# Tuning a nanobody against a mycobacterial thioesterase

The target is a thioesterase from Mycobacterium ahvazicum. Its binding site spans a helical surface rich in charged side chains and the neighbouring strands and loops.

Target sequence: MNVVHYLDFGSDAADALVRRIGVDETYRAKRRLGLFTAEHHLRYYSELIKDDTVDVYARVLQRSAKVVHLMSFTVDRHRQRLSGTLEIVLVHVDLVRRRPEAIPADIAAGLDEHIGSSSRLGWVAPICGAMGVRP

Starting nanobody: QVQLQESGGGLVQAGGSLRLSCVASGRTFSLLRFVWFRQAPGKERKFVAAIFRSRTTYAESVKGRFTISRDNAKNTVHLQMNSLKPEDTAVYYCHSYSNSEGGDYWGKGTQVTVSS

This is the structural model for those sequences.
Amino acid sequence: MNVVHYLDFGSDAADALVRRIGVDETYRAKRRLGLFTAEHHLRYYSELIKDDTVDVYARVLQRSAKVVHLMSFTVDRHRQRLSGTLEIVLVHVDLVRRRPEAIPADIAAGLDEHIGSSSRLGWVAPICGAMGVRP
Amino acid sequence: QVQLQESGGGLVQAGGSLRLSCVASGRTFSLLRFVWFRQAPGKERKFVAAIFRSRTTYAESVKGRFTISRDNAKNTVHLQMNSLKPEDTAVYYCHSYSNSEGGDYWGKGTQVTVSS
């Protein structure tokens, strides 16, 4: 398994998550707003072998007025262990002005609901402190 | 710059099929997201289908009837439209963008007319 597959798995899961919240092609075309990828941080925990089945999950870690912090997890289904994580920073932008723009209230509410649901799971994402800003 | 050229539209009877093509030139094709939108007369432009790498998404009104695909060797995205209905009559637009490099590209559209 090469690094491109881990990046693809993680990115696809994160994209699916933000689409469920409402940031999709219609949002982009009608509201002229979108999410740009600013940072990736990829970690490997174990190697996947060809033909291994994986499950990929995504969680919203936090957000600000203009930024979304996510992590996706690639899990080896057969061995039931974490194979990799992709930590992602997305910036919400005005597509006409090409500038960061505040996340609208409806999208913010959806993000906040996902943050709340993730914190109730009883297990904690293996967050990389080196990428995030610590207060 | 990216230039998009649609083709494959036309007149077809209800129940029939058409295959639309969108040829992209300019930038690296594999980095782009591709979307089909359609616009019926007097209506706003509506999402039909999208593809990025291998991931596809469809509007509920077309699921099971339309299939989006890409041919990276020919820099072409296709929309296979089966079981066409009169309500599928519209101008179909190819749209492309990248979340990492920006851009917002639209083709000129291709007319699809489904007669009853």

Residues are numbered sequentially along each chain, not by an antibody scheme. All structures and binding effects here are computed predictions, and none has been measured. Each trial alters the incumbent, the best design so far.

## Trial 1: G103N

Problem: The backbone of binder Gly103, in CDR3, hydrogen-bonds to target Arg28. What does G103N do to the strength of the complex?

Solution: Nothing notable is predicted. Asn103 loses that bond and only grazes target Arg98. New contacts elsewhere, including a salt bridge from binder Asp104 to Arg28, may compensate. The incumbent stays.

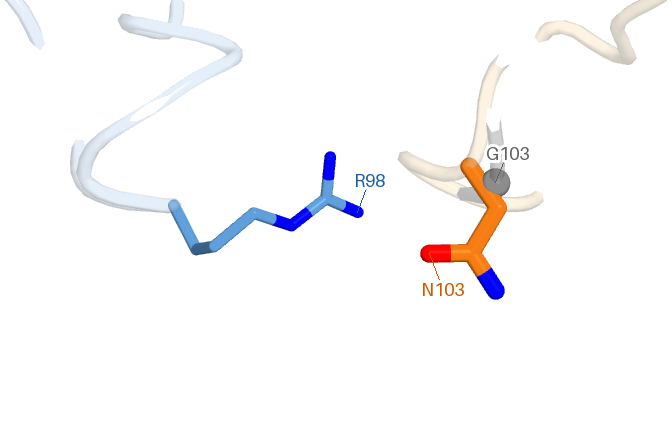
G103N near target Arg98, with the old side chain gray, the new one orange and target residues blue. The close-ups each come from a single predicted structure, whose polar contacts are dashed; the text follows the consensus of the predictions, so the two can differ.

## Trial 2: R53Y and N99W

Problem: Binder Arg53, in CDR2, forms salt bridges with target Asp8 and Asp12. Binder Asn99, in CDR3, brushes target Arg28, Leu35, Phe36 and Thr37. What's the verdict on R53Y with N99W?

Solution: Unfavorable, with far weaker predicted binding and no reliable pose. Lost charge or added bulk could be responsible, but the pairing hides which. Both are dropped.

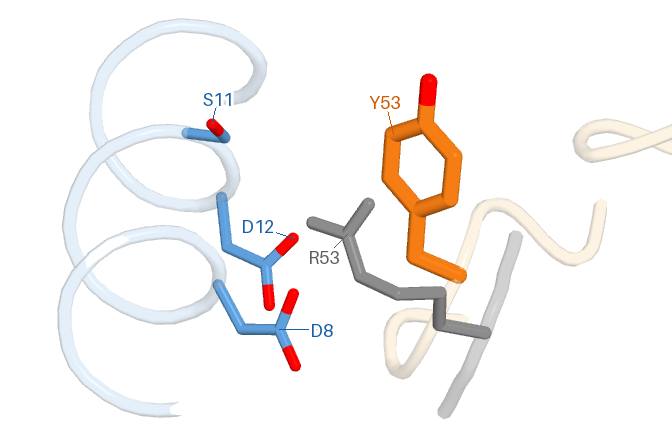
R53Y laid onto the earlier design's pose, beside target Asp8, Ser11 and Asp12.

## Trial 3: R53K

Problem: Binder Arg53 lies against target Asp8 while pairing with it and Asp12. Would R53K compromise the hold?

Solution: Unlikely, as the predicted hold is about the same. Lys53 retains only the Asp8 salt bridge, suggesting that a long, positive side chain suffices. Arg53 stays.

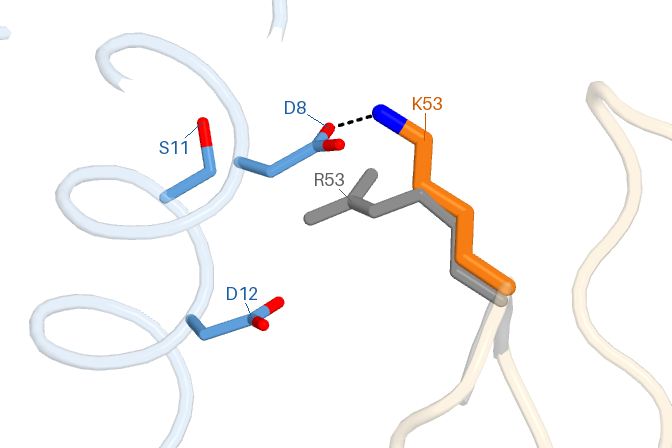
R53K with target Asp8, Ser11 and Asp12.

## Trial 4: V35N and R55Y

Problem: Binder Val35, in CDR1, rests against target Glu25. Binder Arg55, in CDR2, forms salt bridges with target Asp12 and Asp15, close to the like-charged Arg19. Does the nanobody bind better with V35N and R55Y?

Solution: No, it is predicted to bind far worse, and no dependable pose emerges. Making a packing residue polar could hurt, as could removing a charge beside the aspartates. Neither is isolated or kept.

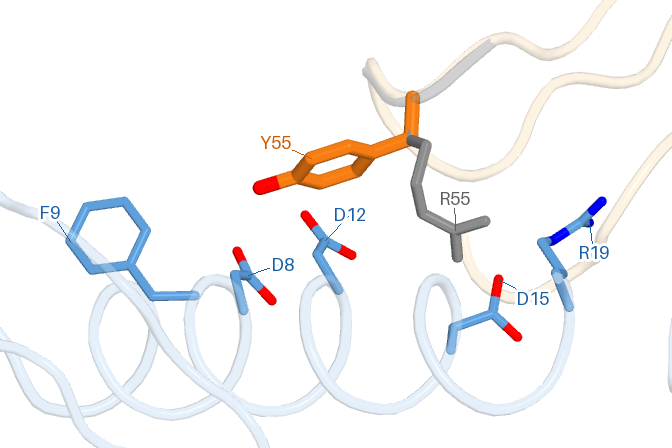
R55Y laid onto the earlier design's pose, with target Asp8, Phe9, Asp12, Asp15 and Arg19.

## Trial 5: S98G

Problem: Binder Ser98, in CDR3, has no consistent target contact. What does S98G do to the complex?

Solution: It weakens the modelled complex. Gly98 skims target Arg28 and Phe36, while binder Asn99 gains a hydrogen bond to target Thr37. These contacts don't explain the loss, though glycine may loosen the loop. Ser98 stays.

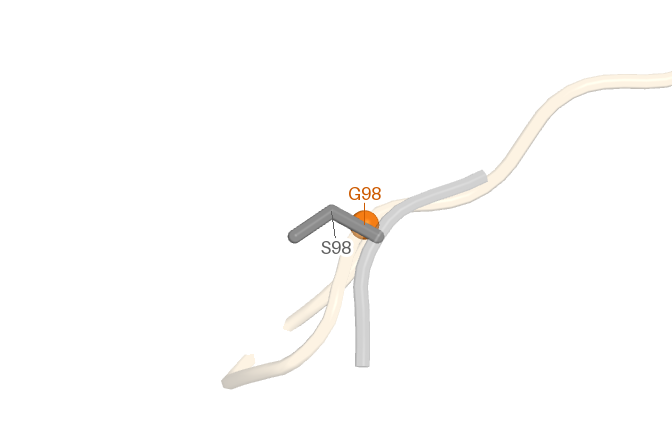
S98G, with no target residue close enough to draw.

## Trial 6: R33D

Problem: Binder Arg33, in CDR1, forms a salt bridge with target Asp15 but sits near positive target Arg19. What's the verdict on R33D?

Solution: Unfavorable: predicted binding is far weaker, with no credible pose. Reversing the charge probably turns attraction to Asp15 into repulsion, outweighing any benefit near Arg19. The substitution is discarded.

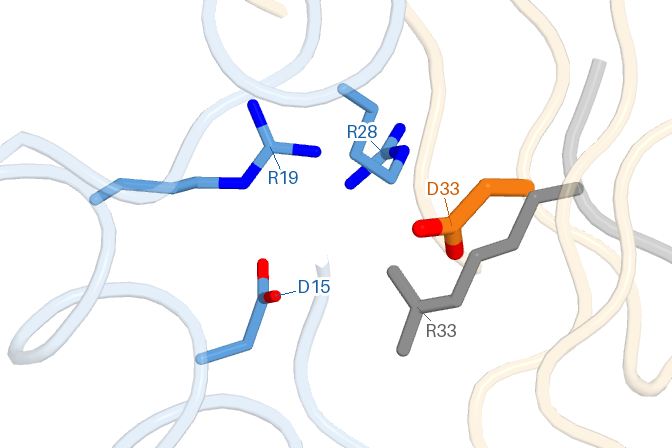
R33D with target Asp15, Arg19 and Arg28.

## Trial 7: S98Y

Problem: Binder Ser98 makes no lasting contact with the target. Would a large aromatic side chain, S98Y, compromise the hold?

Solution: Yes, the predicted hold weakens. Tyr98 finds no stable partner either. Since glycine also loses ground, serine may help shape CDR3, although the contacts cannot show this. The incumbent stands.

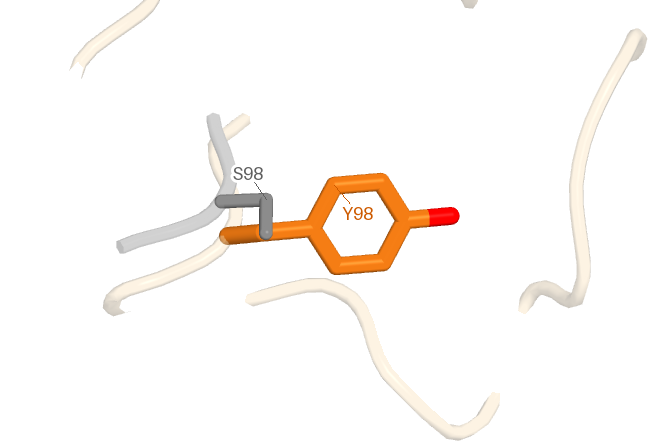
S98Y, with no target residue near enough to show.

## Trial 8: S30R and R55K

Problem: Binder Ser30, in CDR1, has no regular target partner, while binder Arg55 pairs with target Asp12 and Asp15 near Arg19. Does the nanobody bind better with S30R and R55K?

Solution: Yes, better in the prediction. Arg30 lightly touches target Val4 and Asp8. Lys55 lies against Asp12, without the old salt bridges or the close approach to Arg19, and binder Tyr97 gains packing against target Glu25. Extra positive charge near Asp8 or less repulsion from Arg19 could help, but neither substitution can be credited alone. Both enter the new incumbent.

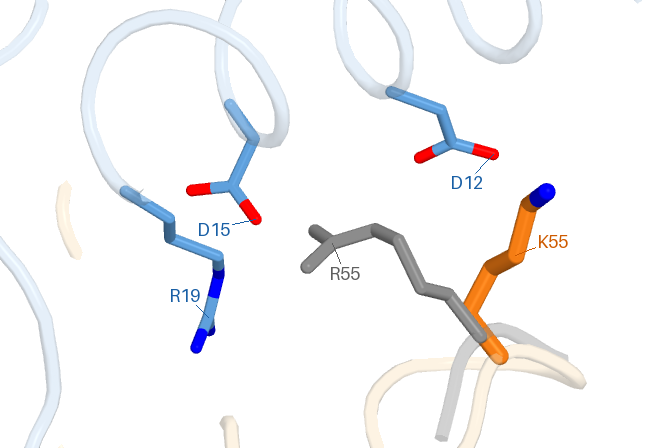
R55K with target Asp12, Asp15 and Arg19.

## Trial 9: S100Y

Problem: Binder Ser100, in CDR3, just brushes target Phe36 and Thr37. What does S100Y do to the complex?

Solution: It strengthens the predicted complex. Tyr100 settles against target Thr37 and His40, its broad ring probably covering strand surface that serine cannot reach. S100Y is carried forward.

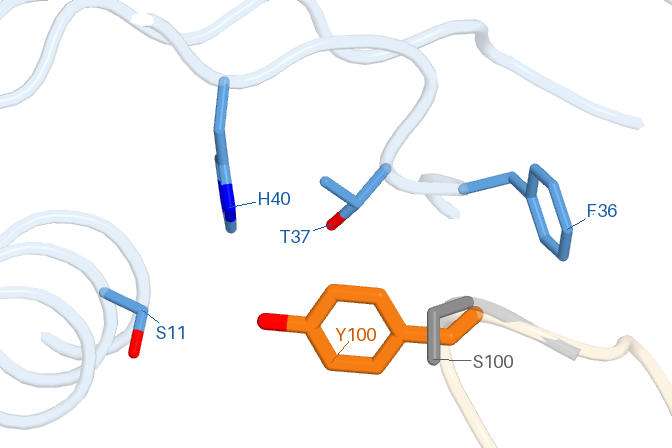
S100Y with target Ser11, Phe36, Thr37 and His40.

## Trial 10: N99Y

Problem: Binder Asn99 now shares a backbone-to-backbone hydrogen bond with target Thr37. What's the verdict on N99Y?

Solution: Indifferent, with no real change in predicted binding. Tyr99 keeps that bond, hydrogen-bonds to target Asp15 and packs against Asp15 and Leu35. The backbone link may matter more than these side-chain additions. Asn99 stays.

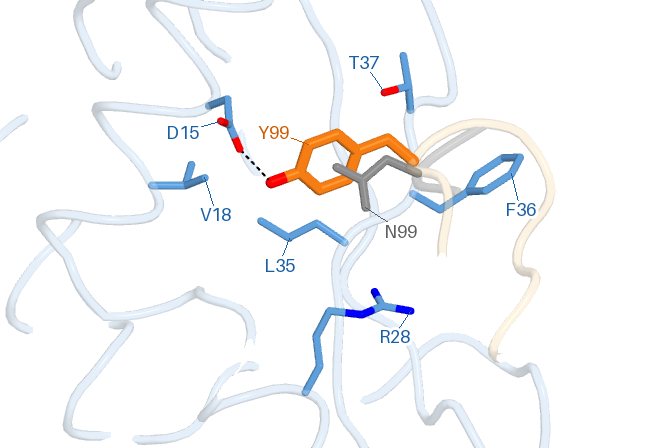
N99Y with target Asp15, Val18, Arg28, Leu35, Phe36 and Thr37.

## Trial 11: R33Q

Problem: Binder Arg33 still pairs with target Asp15, near Arg19. Would a neutral replacement, R33Q, compromise the hold?

Solution: Yes, the hold is predicted to weaken. Gln33 hydrogen-bonds to target Arg28 instead, and binder Tyr97 trades its hydrogen bond and packing with target Glu25 for a bond to the target's Leu35 backbone. Neutral bonds apparently cannot replace the salt bridge. Arg33 remains.

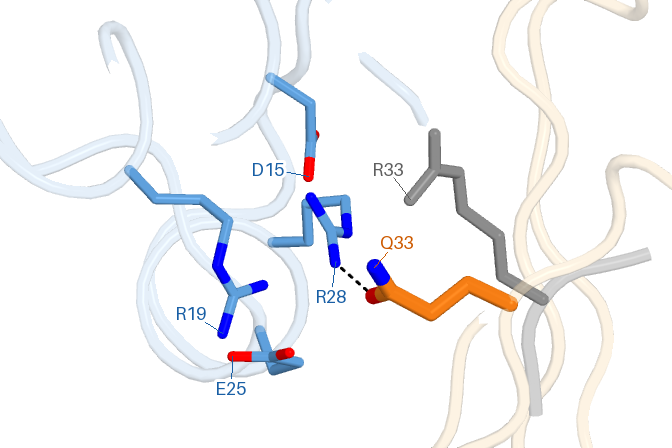
R33Q with target Asp15, Arg19, Glu25 and Arg28.

## Trial 12: R53T

Problem: Binder Arg53 bridges target Asp8 and Asp12. Does the nanobody bind better with R53T?

Solution: No, predicted binding is worse. Short, neutral Thr53 hardly reaches Asp12 and forms no salt bridge. Given that lysine is tolerated, charge and reach seem to be what count. R53T is dropped.

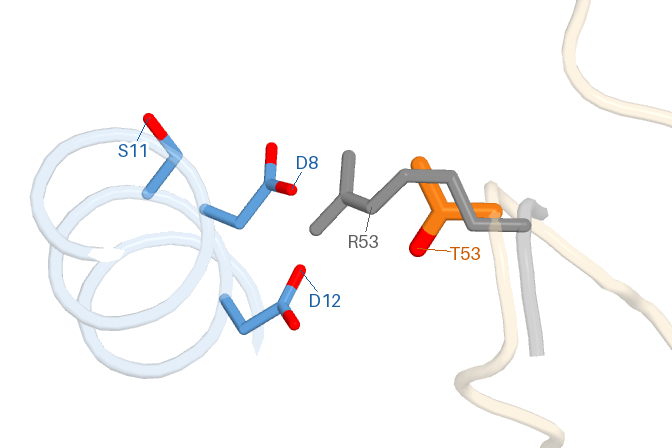
R53T with target Asp8, Ser11 and Asp12.

## Trial 13: G102V

Problem: Binder Gly102, in CDR3, only grazes target Phe36. What does G102V do to the complex?

Solution: Nothing notable, according to the prediction. Val102 packs against target Phe36, Val93 and Arg98, and its backbone hydrogen-bonds to Arg98. The contacts alone don't explain why this brings no gain. The incumbent is unchanged.

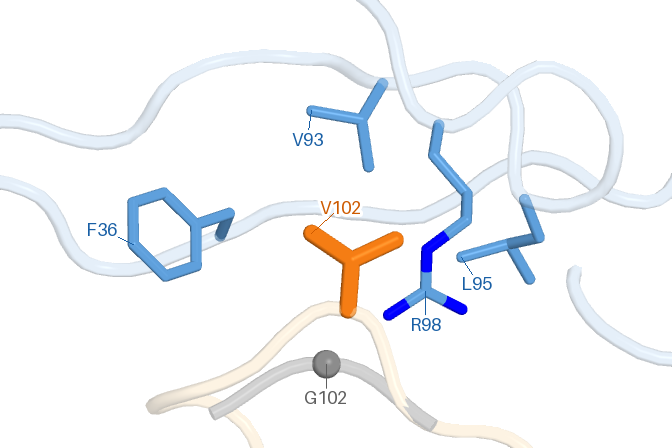
G102V with target Phe36, Val93, Leu95 and Arg98.

## Trial 14: R33N

Problem: Binder Arg33 reaches target Asp15 with its positive tip. What's the verdict on the shorter, uncharged R33N?

Solution: Unfavorable, with far weaker computed binding. Asn33 has no consistent target contact. Binder Phe52 gains packing against target Arg19, but binder Arg53 stops packing against target Asp8 and binder Tyr97 lets go of target Glu25. Arg33 seems to steady the wider interface, and it stays.

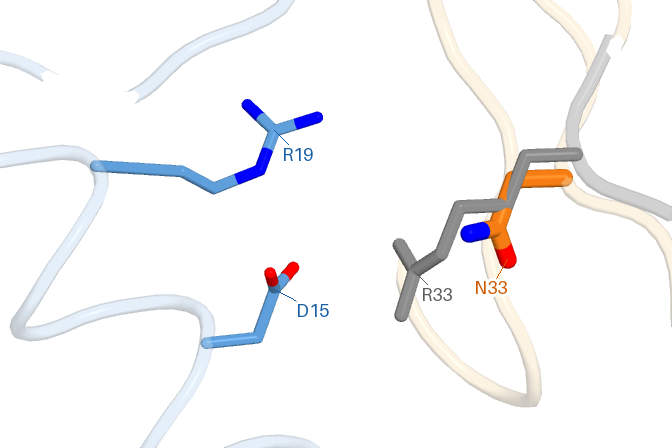
R33N with target Asp15 and Arg19.

## Trial 15: G102M

Problem: Binder Gly102 makes only glancing contact with target Phe36. Would G102M compromise the hold?

Solution: Unlikely, as the predicted hold tightens. Met102 nestles against target Phe36, Val93 and Arg98. Binder Tyr97 gains a hydrogen bond to target Arg19, and binder Asn99 another to target Thr37. Valine touches the same patch without benefit, so methionine's length and flexibility may give a better fit. G102M joins the incumbent.

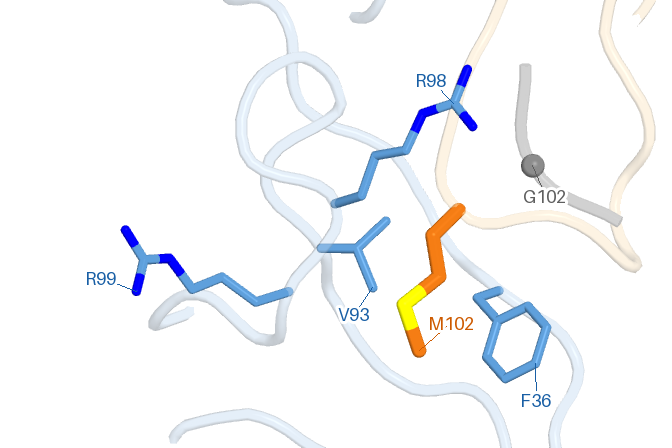
G102M with target Phe36, Val93, Arg98 and Arg99.

## Trial 16: T57S

Problem: Binder Thr57, in CDR2, has no persistent target contact. Does the nanobody bind better with T57S?

Solution: No, predicted binding is about the same. Ser57 also stays clear of the target, so the lost methyl group probably matters little. Thr57 is retained.

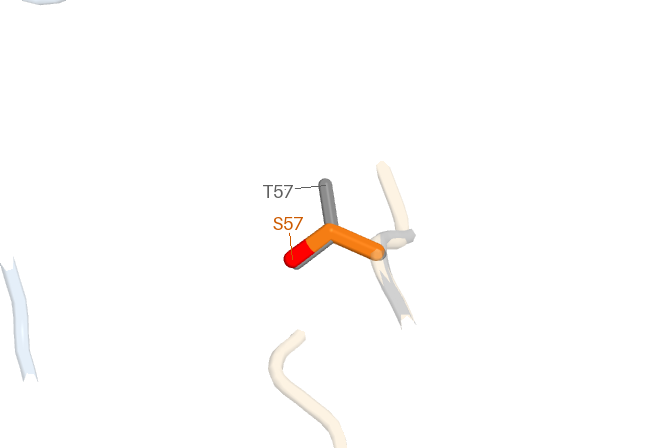
T57S, with no target residue close enough to appear.

## The final design

The best design carries S30R, R55K, S100Y and G102M. It is predicted to bind far better than the start, with a confidently modelled interface.

Final sequence: QVQLQESGGGLVQAGGSLRLSCVASGRTFRLLRFVWFRQAPGKERKFVAAIFRSKTTYAESVKGRFTISRDNAKNTVHLQMNSLKPEDTAVYYCHSYSNYEMGDYWGKGTQVTVSS

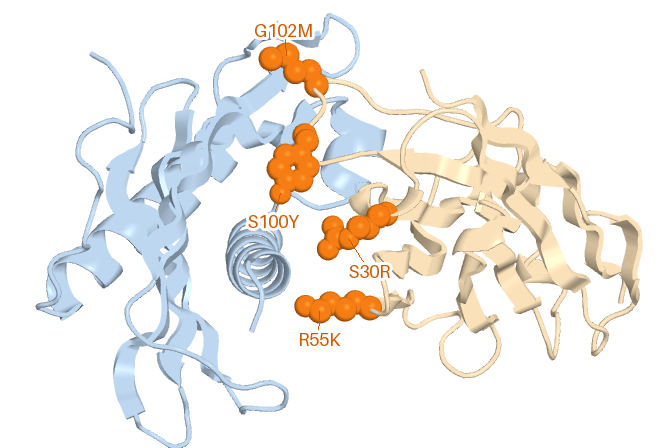
The final complex, with the target pale blue, the binder pale orange and side chains that differ from the start as orange spheres.

## What this target wants

The predictions favor long, positive side chains facing the target's helical aspartates. Binder Arg33 pairs with Asp15, and position 53 accepts arginine or lysine beside Asp8 and Asp12. In the final model, binder Arg30 and Lys55 form salt bridges with Asp8 and Asp12 respectively, though their benefit is only seen together.

On the strands, the predictions favor substantial packing side chains in CDR3: tyrosine at 100 against target Thr37 and His40, and methionine at 102 against target Phe36, Val93 and Arg98. Binder position 99 contributes a backbone bond to Thr37 with either asparagine or tyrosine.

Binder Val35, Phe37, Phe47 and Tyr97 pack around target Glu25, while binder Glu44 and Asp104 pair with target Lys30 and Arg32. None of these is varied alone, so their individual worth is unknown.

The predictions argue against neutral or acidic replacements at 33, a short neutral residue at 53, glycine or tyrosine at 98, and the combinations R53Y with N99W and V35N with R55Y. As N99Y and G102V show, extra contacts alone need not improve predicted binding.